# Nanobody interface notes: PqqD from Polyangiaceae

The target is the pyrroloquinoline quinone biosynthesis peptide chaperone PqqD from Polyangiaceae.

Target sequence: MIDGASVLRLGARVRLRHDPARGAFVLLAPERVLLLDSIAATILQSCDGQTSVDTMTNKLAETFAGERERIRADVMTLLQDLADKGLVVT

Starting nanobody (VHH), numbered sequentially from its first residue: QVQLQESGGGLVQAGGSLRLSCAASGNTDSIFVMGWYRQAPGKEREFVAAIWLFGLADYADSVKGRFTISRDNAKNTVYLQMNSLKPEDTAVYYCASGLRDYWGQGTQVTVSS

Folding the sequences together gives this model.
């Protein structure tokens, strides 16, 4: 279970890359490619093994529209979904 | 599978407003992000706005302050309120969900000068 203190990193076979043709980041994994919006890209760029969910939330609140507790809920929803798929790990 | 149905497009004069809707149906339990993209003739599809399940939102710089995205989770519906429309906003607007896993058919918005 991911919580605000959790620190995550990308799974071992997962890469975050900028796709210039689409002007967007993609998350590359052995069985899938995910096209990311700016919010998802920002969250995944913060999955560096050193940044907690709470720290990511504060960073997102400076850049994107939304109330902090709702931003935290959205971050946790994404990260828990990706963790269930093995795309991020604690 | 998820189906997305856009509505609310049309012809409007510059300075006017339109409200687009996108209703999601099917296996919507795992949809935590929905958004709008647009494509003008001869141009690449570009990001307009996205809103996440609990309200986190992002906008393209070209629409900030003029467009507002919102969602009604009980109806699985996302709205795009477009104010102060300009001729350069003319495009087909597409709804997308699930980190762009699902796309609607598009709705035409035409802004006359």
């Amino acid at each position: 279970m991911i919580d605000g203190a959790s620190v995550l990193r990308l799974g071992a076979r997962v890469r975050l890359r900028h796709d210039p043709a689409r002007g967007a980041f993609v998350l590359l994994a052995p069985e899938r490619v995910l096209l990311l919006d700016s919010i998802a890209a920002t969250i995944l760029q913060s999955c560096d093994g050193q940044t907690s969910v709470d720290t990511m939330t504060n960073k997102l609140a400076e850049t994107f529209a939304g109330e902090r507790e709702r931003i935290r809920a959205d971050v946790m929803t994404l990260l828990q979904d990706l963790a269930d798929k093995g795309l991020v790990v604690t | 599978q998820v189906q997305l149905q856009e509505s609310g497009g049309g012809l409007v004069q510059a300075g006017g407003s339109l409200r687009l809707s996108c209703a999601a149906s099917g296996n919507t339990d795992s949809i935590f992000v929905m958004g709008w993209y647009r494509q003008a003739p001869g141009k690449e599809r570009e990001f307009v706005a996205a809103i996440w399940l609990f309200g986190l939102a992002d906008y393209a710089d070209s629409v900030k302050g003029r467009f507002t995205i919102s969602r009604d989770n009980a109806k699985n519906t996302v709205y795009l309120q477009m104010n102060s429309l300009k001729p350069e906003d003319t495009a087909v607007y597409y709804c997308a969900s699930g980190l762009r896993d699902y796309w609607g058919q598009g709705t035409q918005v035409t802004v006359s000068s």

The structures and binding outcomes on this page are all computed predictions; none has been measured.

## Start of CDR2, facing D37

Trial 1 makes the substitution W52Y in the starting design, which serves as the first baseline. W52 sits in CDR2, hydrogen bonds to the target's D37 and packs against D37, I39, A40, D74 and L78. The substitution is predicted to be beneficial, so Y52 joins the baseline. Y52 keeps the hydrogen bond to D37 and the packing on D37, I39 and D74, and its side chain also bonds to the backbone of A40. Elsewhere, the binder's D101 forms a salt bridge with the target's K85. A likely reason is that tyrosine pairs an aromatic ring with a polar hydroxyl, which suits a site that is part greasy, part acidic.

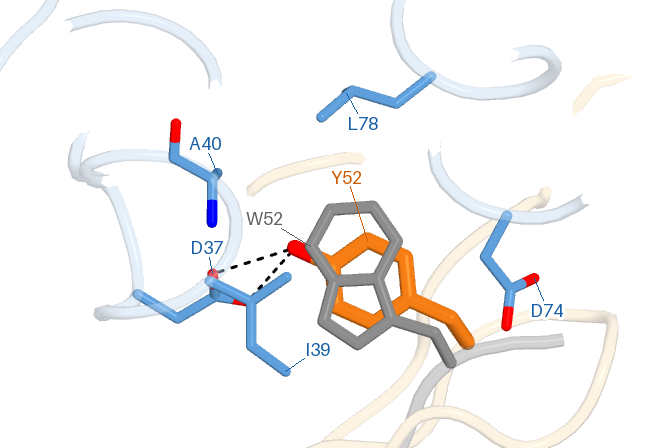
Close-up of W52Y, with the old side chain in gray, the new one in orange and target residues D37, I39, A40, D74 and L78 in blue. Dashes in these pictures mark polar contacts in a single prediction; the text follows the consensus of the predictions, so the two can differ.

## CDR2 between the target's two helices

Trial 2 combines L56F and D58R, both late in CDR2. In the baseline, L56 packs on I39, F64, I71 and D74 of the target, and its backbone hydrogen bonds to D74. D58 hydrogen bonds to S38 and packs on I39 and F64. The pair is predicted to be strongly deleterious, and the baseline stays as it was. The model no longer places either new side chain reliably, so there are no new contacts to interpret. Both replacements are larger than the originals, and crowding is a plausible cause, though the trial cannot say which one matters more.

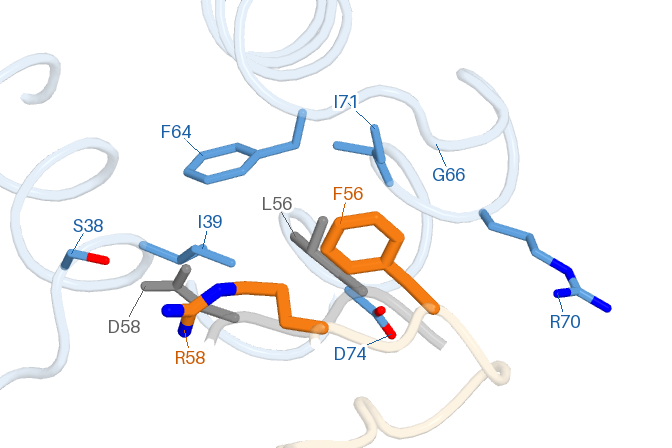
Close-up of L56F and D58R with target residues S38, I39, F64, G66, R70, I71 and D74.

Trial 3 combines A50N and F54N. A50 makes only slight contact with D37. F54 has a larger role: its ring packs on R70, A73 and D74, while its backbone hydrogen bonds to D74. Predicted binding is far weaker, and the baseline is unchanged. Again the model gives no dependable placement for the new residues. Asparagine is smaller and more polar than phenylalanine, so lost packing at 54 may contribute, but A50N changes at the same time and the two effects stay tangled.

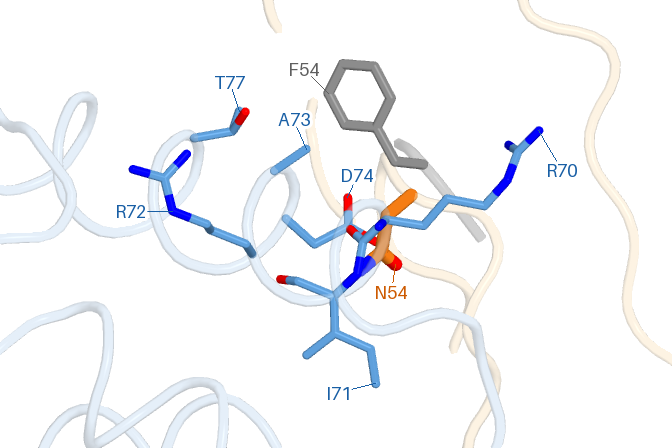
Close-up of F54N, laid onto the earlier design's pose, with target residues R70, I71, R72, A73, D74 and T77.

Trial 4 brings together Y52L and L56F. Y52 hydrogen bonds to D37 and to the backbone of A40, and packs on D37, I39 and D74; L56 sits against I39, F64, I71 and D74. This pair is predicted to be severely damaging, and Y52 and L56 both remain in the baseline. The complex is not modelled with confidence. Leucine has no polar group with which to replace tyrosine's hydrogen bonds, which probably hurts beside an acidic residue, but the share owed to L56F is unknown.

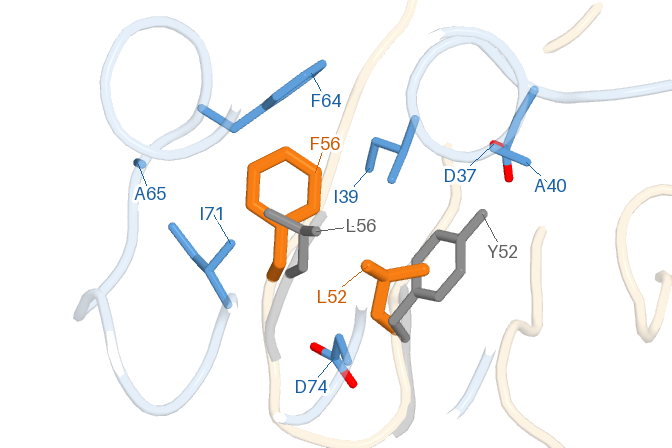
Close-up of Y52L and L56F, laid onto the earlier design's pose, with target residues D37, I39, A40, F64, A65, I71 and D74.

Trial 5 pairs V33I, at the end of CDR1, with F54L. V33 makes slight contact with D37, and F54 packs on R70, A73 and D74. The outcome is a large predicted loss of binding, so neither substitution is carried forward. No trustworthy pose is available for I33 or L54. Both changes keep the side chain hydrophobic, and the contacts do not explain why the predicted penalty is so large.

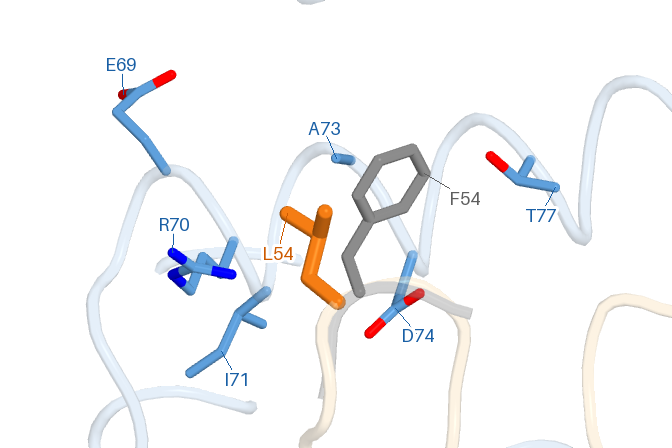
Close-up of F54L, laid onto the earlier design's pose, with target residues E69, R70, I71, A73, D74 and T77.

Trial 6 tests L56F together with A57Y. L56 has the same packing on I39, F64, I71 and D74, while its neighbor A57 only grazes I39 and F64. The combination is predicted to be highly deleterious, and the baseline holds. The model cannot settle on a position for either aromatic residue. Two adjacent side chains both grow here, so a lack of room near I39 and F64 is a reasonable inference, without showing which one is at fault.

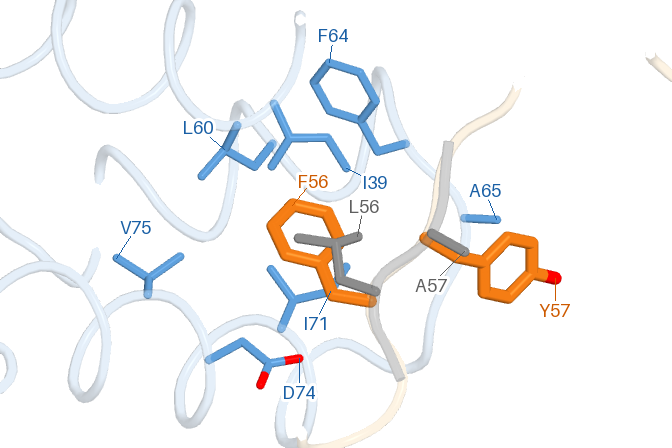
Close-up of L56F and A57Y with target residues I39, L60, F64, A65, I71, D74 and V75.

## CDR2 tip, with CDR3 and the framework

Trial 7 joins F54K in CDR2 to R100W in CDR3. F54 packs on R70, A73 and D74; R100 packs on L35, and its side chain hydrogen bonds to that residue's backbone. The pair is predicted to be neutral, and the baseline is kept. K54 still packs on R70 and D74 and keeps its backbone bond to D74, but no longer reaches A73. W100 keeps the bond to the backbone of L35 and packs on D37 instead of L35. Lysine's long chain and positive charge may suit the acidic D74 well enough to offset the lost ring.

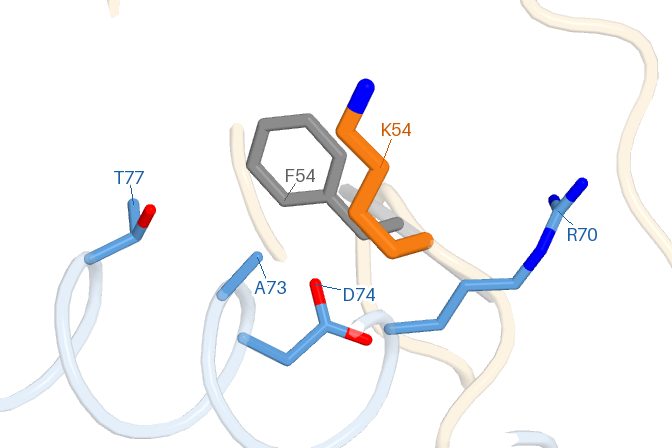
Close-up of F54K with target residues R70, A73, D74 and T77.

Trial 8 combines L53K and A57I. L53 touches the target only through a backbone hydrogen bond to D74, and A57 brushes I39 and F64. Together they are predicted to be advantageous, and both enter the baseline. At the two sites themselves the listed contacts are the same as before. Elsewhere, E44 in the framework gains a salt bridge with the target's R22, and the side chain of D58 bonds to the backbone of S38 while lying close to D37, which carries the same charge. R100 loses its packing on L35. The contacts do not show which substitution brings the gain.

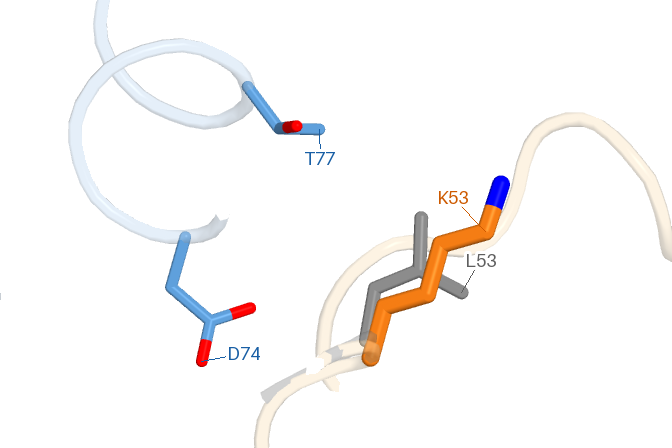
Close-up of L53K with target residues D74 and T77.

Trial 9 puts F54Y and L56F side by side in CDR2. F54 packs on R70, A73 and D74, with backbone hydrogen bonds to R70 and D74, and L56 packs on I39, F64, I71 and D74. Predicted binding is much weaker, and the baseline does not move. Neither new residue has a reliable modelled position. Tyrosine differs from phenylalanine by a single hydroxyl, whereas L56F swaps a branched side chain for a bulkier ring, so position 56 is the likelier source, though this trial does not isolate it.

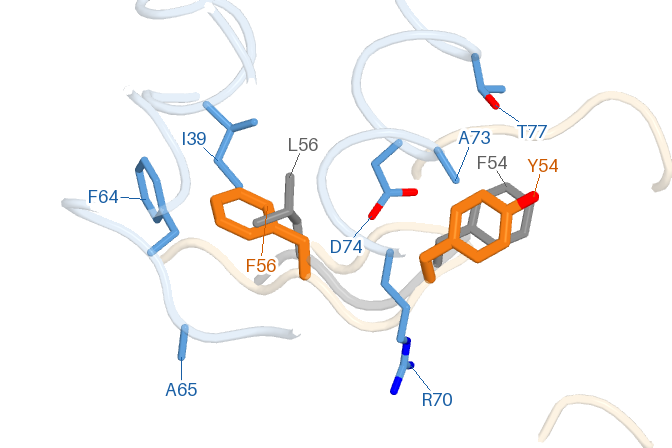
Close-up of F54Y and L56F, laid onto the earlier design's pose, with target residues I39, F64, A65, R70, A73, D74 and T77.

## CDR1 and CDR3 over the leucine patch

Trial 10 combines M34T, in CDR1, with L99Y, in CDR3. M34 has no steady contact with the target. L99 packs on L34, L78 and L82. The pair is predicted to be beneficial, and T34 and Y99 become part of the baseline. T34 still makes no steady contact. Y99 packs on L34, L36, A40 and L78, and its side chain hydrogen bonds to D37, including its backbone. The framework's R45 also comes to pack on L35. A broad aromatic ring probably suits this mostly hydrophobic patch, but a contribution from M34T cannot be excluded.

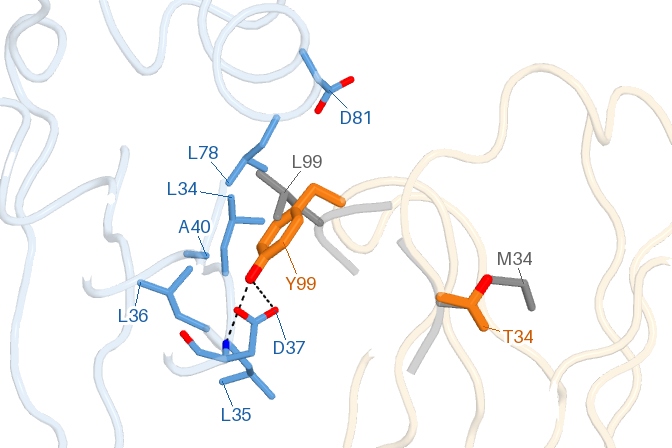
Close-up of L99Y and M34T with target residues L34, L35, L36, D37, A40, L78 and D81.

Trial 11 returns to CDR2 with Y52H and F54G. Y52 hydrogen bonds to D37 and packs on D37, I39 and D74; F54 packs on R70, A73 and D74. The pair is predicted to be strongly damaging, and the baseline stands. H52 keeps the bond to D37 and the packing on I39 and D74. G54 keeps only its backbone bond to D74. Y99 now packs on D37, while R45 loses L35 and L56 loses F64. Glycine has no side chain to fill the space beside R70 and A73, which may account for part of the loss.

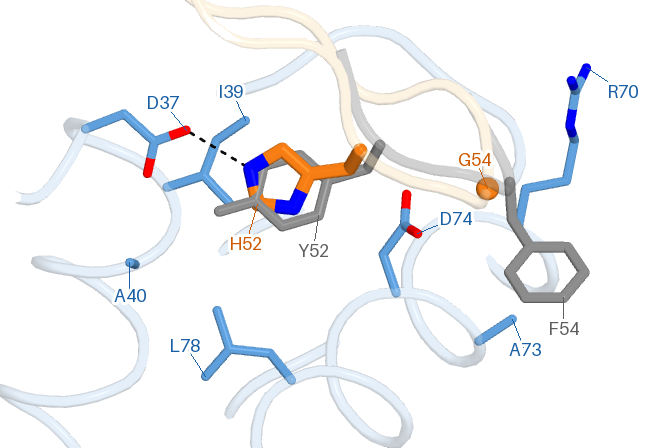
Close-up of Y52H and F54G with target residues D37, I39, A40, R70, A73, D74 and L78.

Trial 12 pairs F32Y in CDR1 with Y99F in CDR3. F32 packs on T77, L78 and D81, and Y99 combines packing on L34, L36, A40 and L78 with its hydrogen bonds to D37. The substitutions are predicted to be tolerated, with no real change, and are not carried forward. Y32 keeps its packing and adds a hydrogen bond to D81. F99 gives up the bonds to D37 and packs on L34, L36, L78 and L82. Two contacts with L35 also disappear, one from Y37 and one from R45. The new bond at 32 may balance those lost at 99, or the ring at 99 may matter more than its hydroxyl.

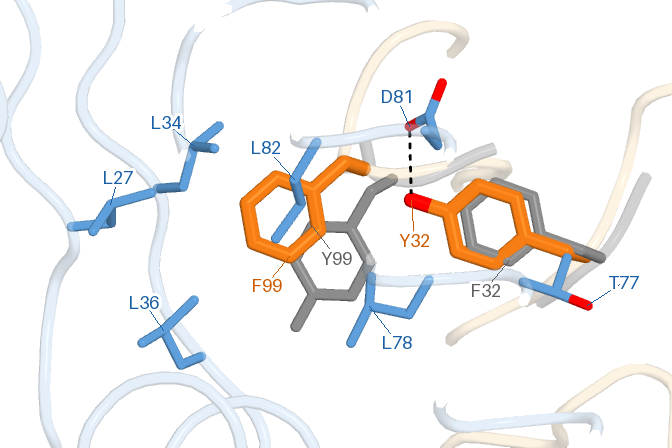
Close-up of F32Y and Y99F with target residues L27, L34, L36, T77, L78, D81 and L82.

Trial 13 tests F54G with Y99F. F54 packs on R70, A73 and D74, and Y99 holds its place over the leucines and D37. Predicted binding is weaker, and the baseline is retained. G54 keeps its backbone bond to D74 but loses all side-chain packing. F99 packs on L34, L36, A40, L78 and L82 without bonding to D37. Y37 and R45 lose their contacts with L35, and K53 loses its backbone bond to D74. Since Y99F is also present in the neutral trial 12, the missing side chain at 54 is the likelier cost, but not a proven one.

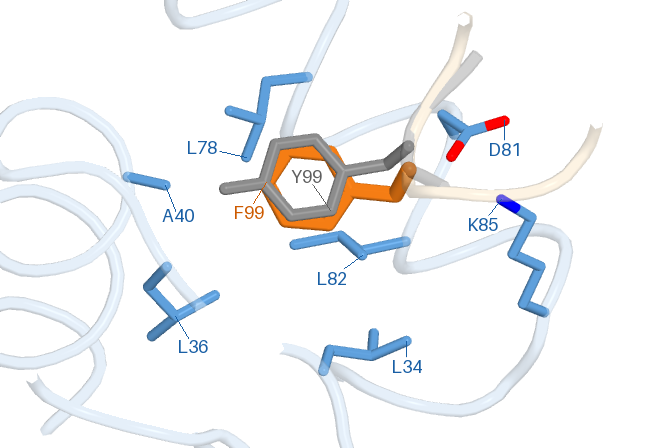
Close-up of Y99F with target residues L34, L36, A40, L78, D81, L82 and K85.

## CDR2 along D74 and S38

Trial 14 combines K53L and F54Y. K53 contributes a backbone hydrogen bond to D74, and F54 packs on R70, A73 and D74. The pair is predicted to be neutral, leaving the baseline as it is. L53 keeps the backbone bond, and Y54 reproduces every contact of F54. That fits the chemistry: the backbone bond at 53 does not depend on the side chain, and tyrosine preserves the ring at 54.

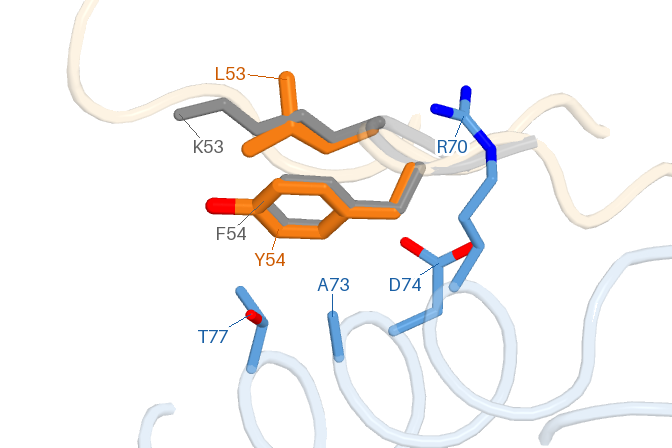
Close-up of K53L and F54Y with target residues R70, A73, D74 and T77.

Trial 15 makes D58R alone. D58 hydrogen bonds to S38, through both its side chain and its backbone, and packs on D37, S38, I39 and F64, despite lying near the like-charged D37. The substitution is predicted to be severely deleterious, and D58 stays. The model finds no dependable pose for R58. Arginine should be attracted to D37, so charge alone does not explain the result; its much greater length in a close-packed site is a more likely cause.

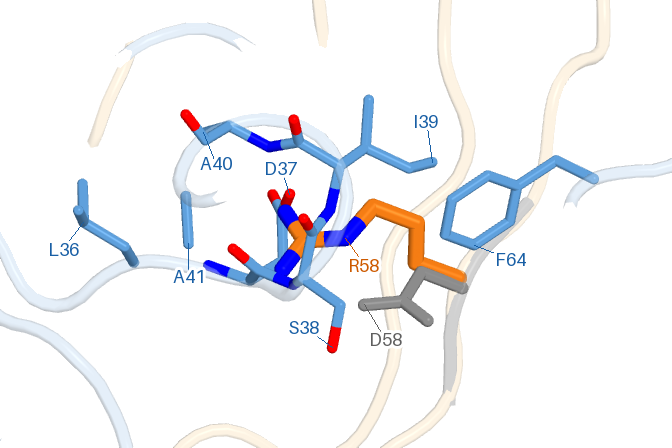
Close-up of D58R, laid onto the earlier design's pose, with target residues L36, D37, S38, I39, A40, A41 and F64.

Trial 16 combines G55K and D58N. G55 offers a backbone hydrogen bond to D74, while D58 bonds to S38 and packs on D37, S38, I39 and F64. The pair is predicted to be deleterious, and the baseline is unchanged. K55 keeps the backbone bond and adds packing on G66, R70 and I71. N58 still bonds to S38 but packs only on I39, and R45 loses L35. Placing lysine next to the positively charged R70 may also be unfavorable, though the two substitutions cannot be separated.

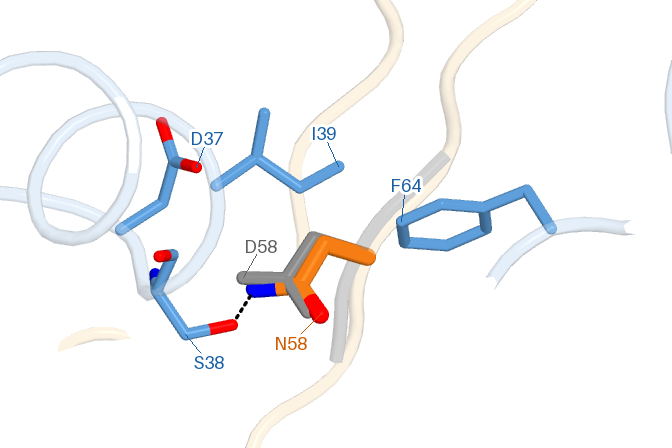
Close-up of D58N with target residues D37, S38, I39 and F64.

## The resulting design

The best design is the baseline set in trial 10. It carries W52Y, L53K, A57I, M34T and L99Y, and its predicted binding is far stronger than that of the starting design.

Best nanobody: QVQLQESGGGLVQAGGSLRLSCAASGNTDSIFVTGWYRQAPGKEREFVAAIYKFGLIDYADSVKGRFTISRDNAKNTVYLQMNSLKPEDTAVYYCASGYRDYWGQGTQVTVSS

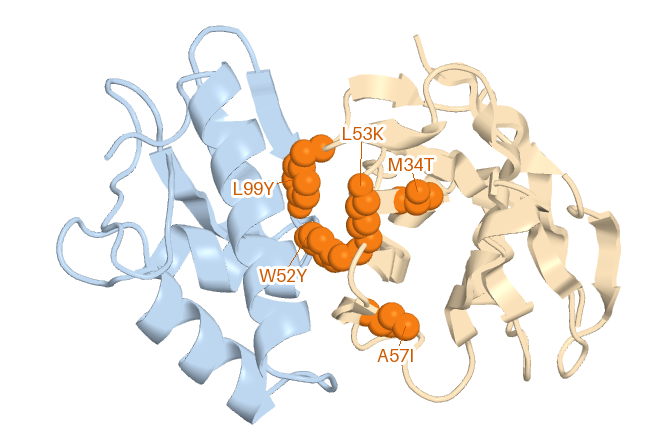
The whole final complex, with the target in pale blue, the binder in pale orange and the side chains that differ from the start as orange spheres.

## What this target wants from a binder

The predictions favor a CDR2 that lies along I39, F64 and D74, with CDR3 covering the leucines around L34, L36 and L78. At position 52, they favor tyrosine, which has both a ring and a hydroxyl for D37; this is the only gain tied to a single substitution. Position 99 favors an aromatic residue: tyrosine arrives with a gain, shared with M34T, and phenylalanine is tolerated alongside F32Y.

Position 54 seems to need a side chain with reach. Tyrosine and lysine each appear in a neutral pair, while glycine, asparagine and leucine appear only in losing ones. Position 56 is best left as leucine, since phenylalanine fails there in four different pairings, though it is never tested alone. Position 58 favors aspartate: arginine alone is strongly damaging, and asparagine loses in company with G55K.

Position 53 looks permissive, because its contact comes from the backbone. Isoleucine at 57 is worth keeping, although its gain is shared with L53K. Above all, the predictions advise against adding bulk at the end of CDR2 or stripping away the side chain at its tip.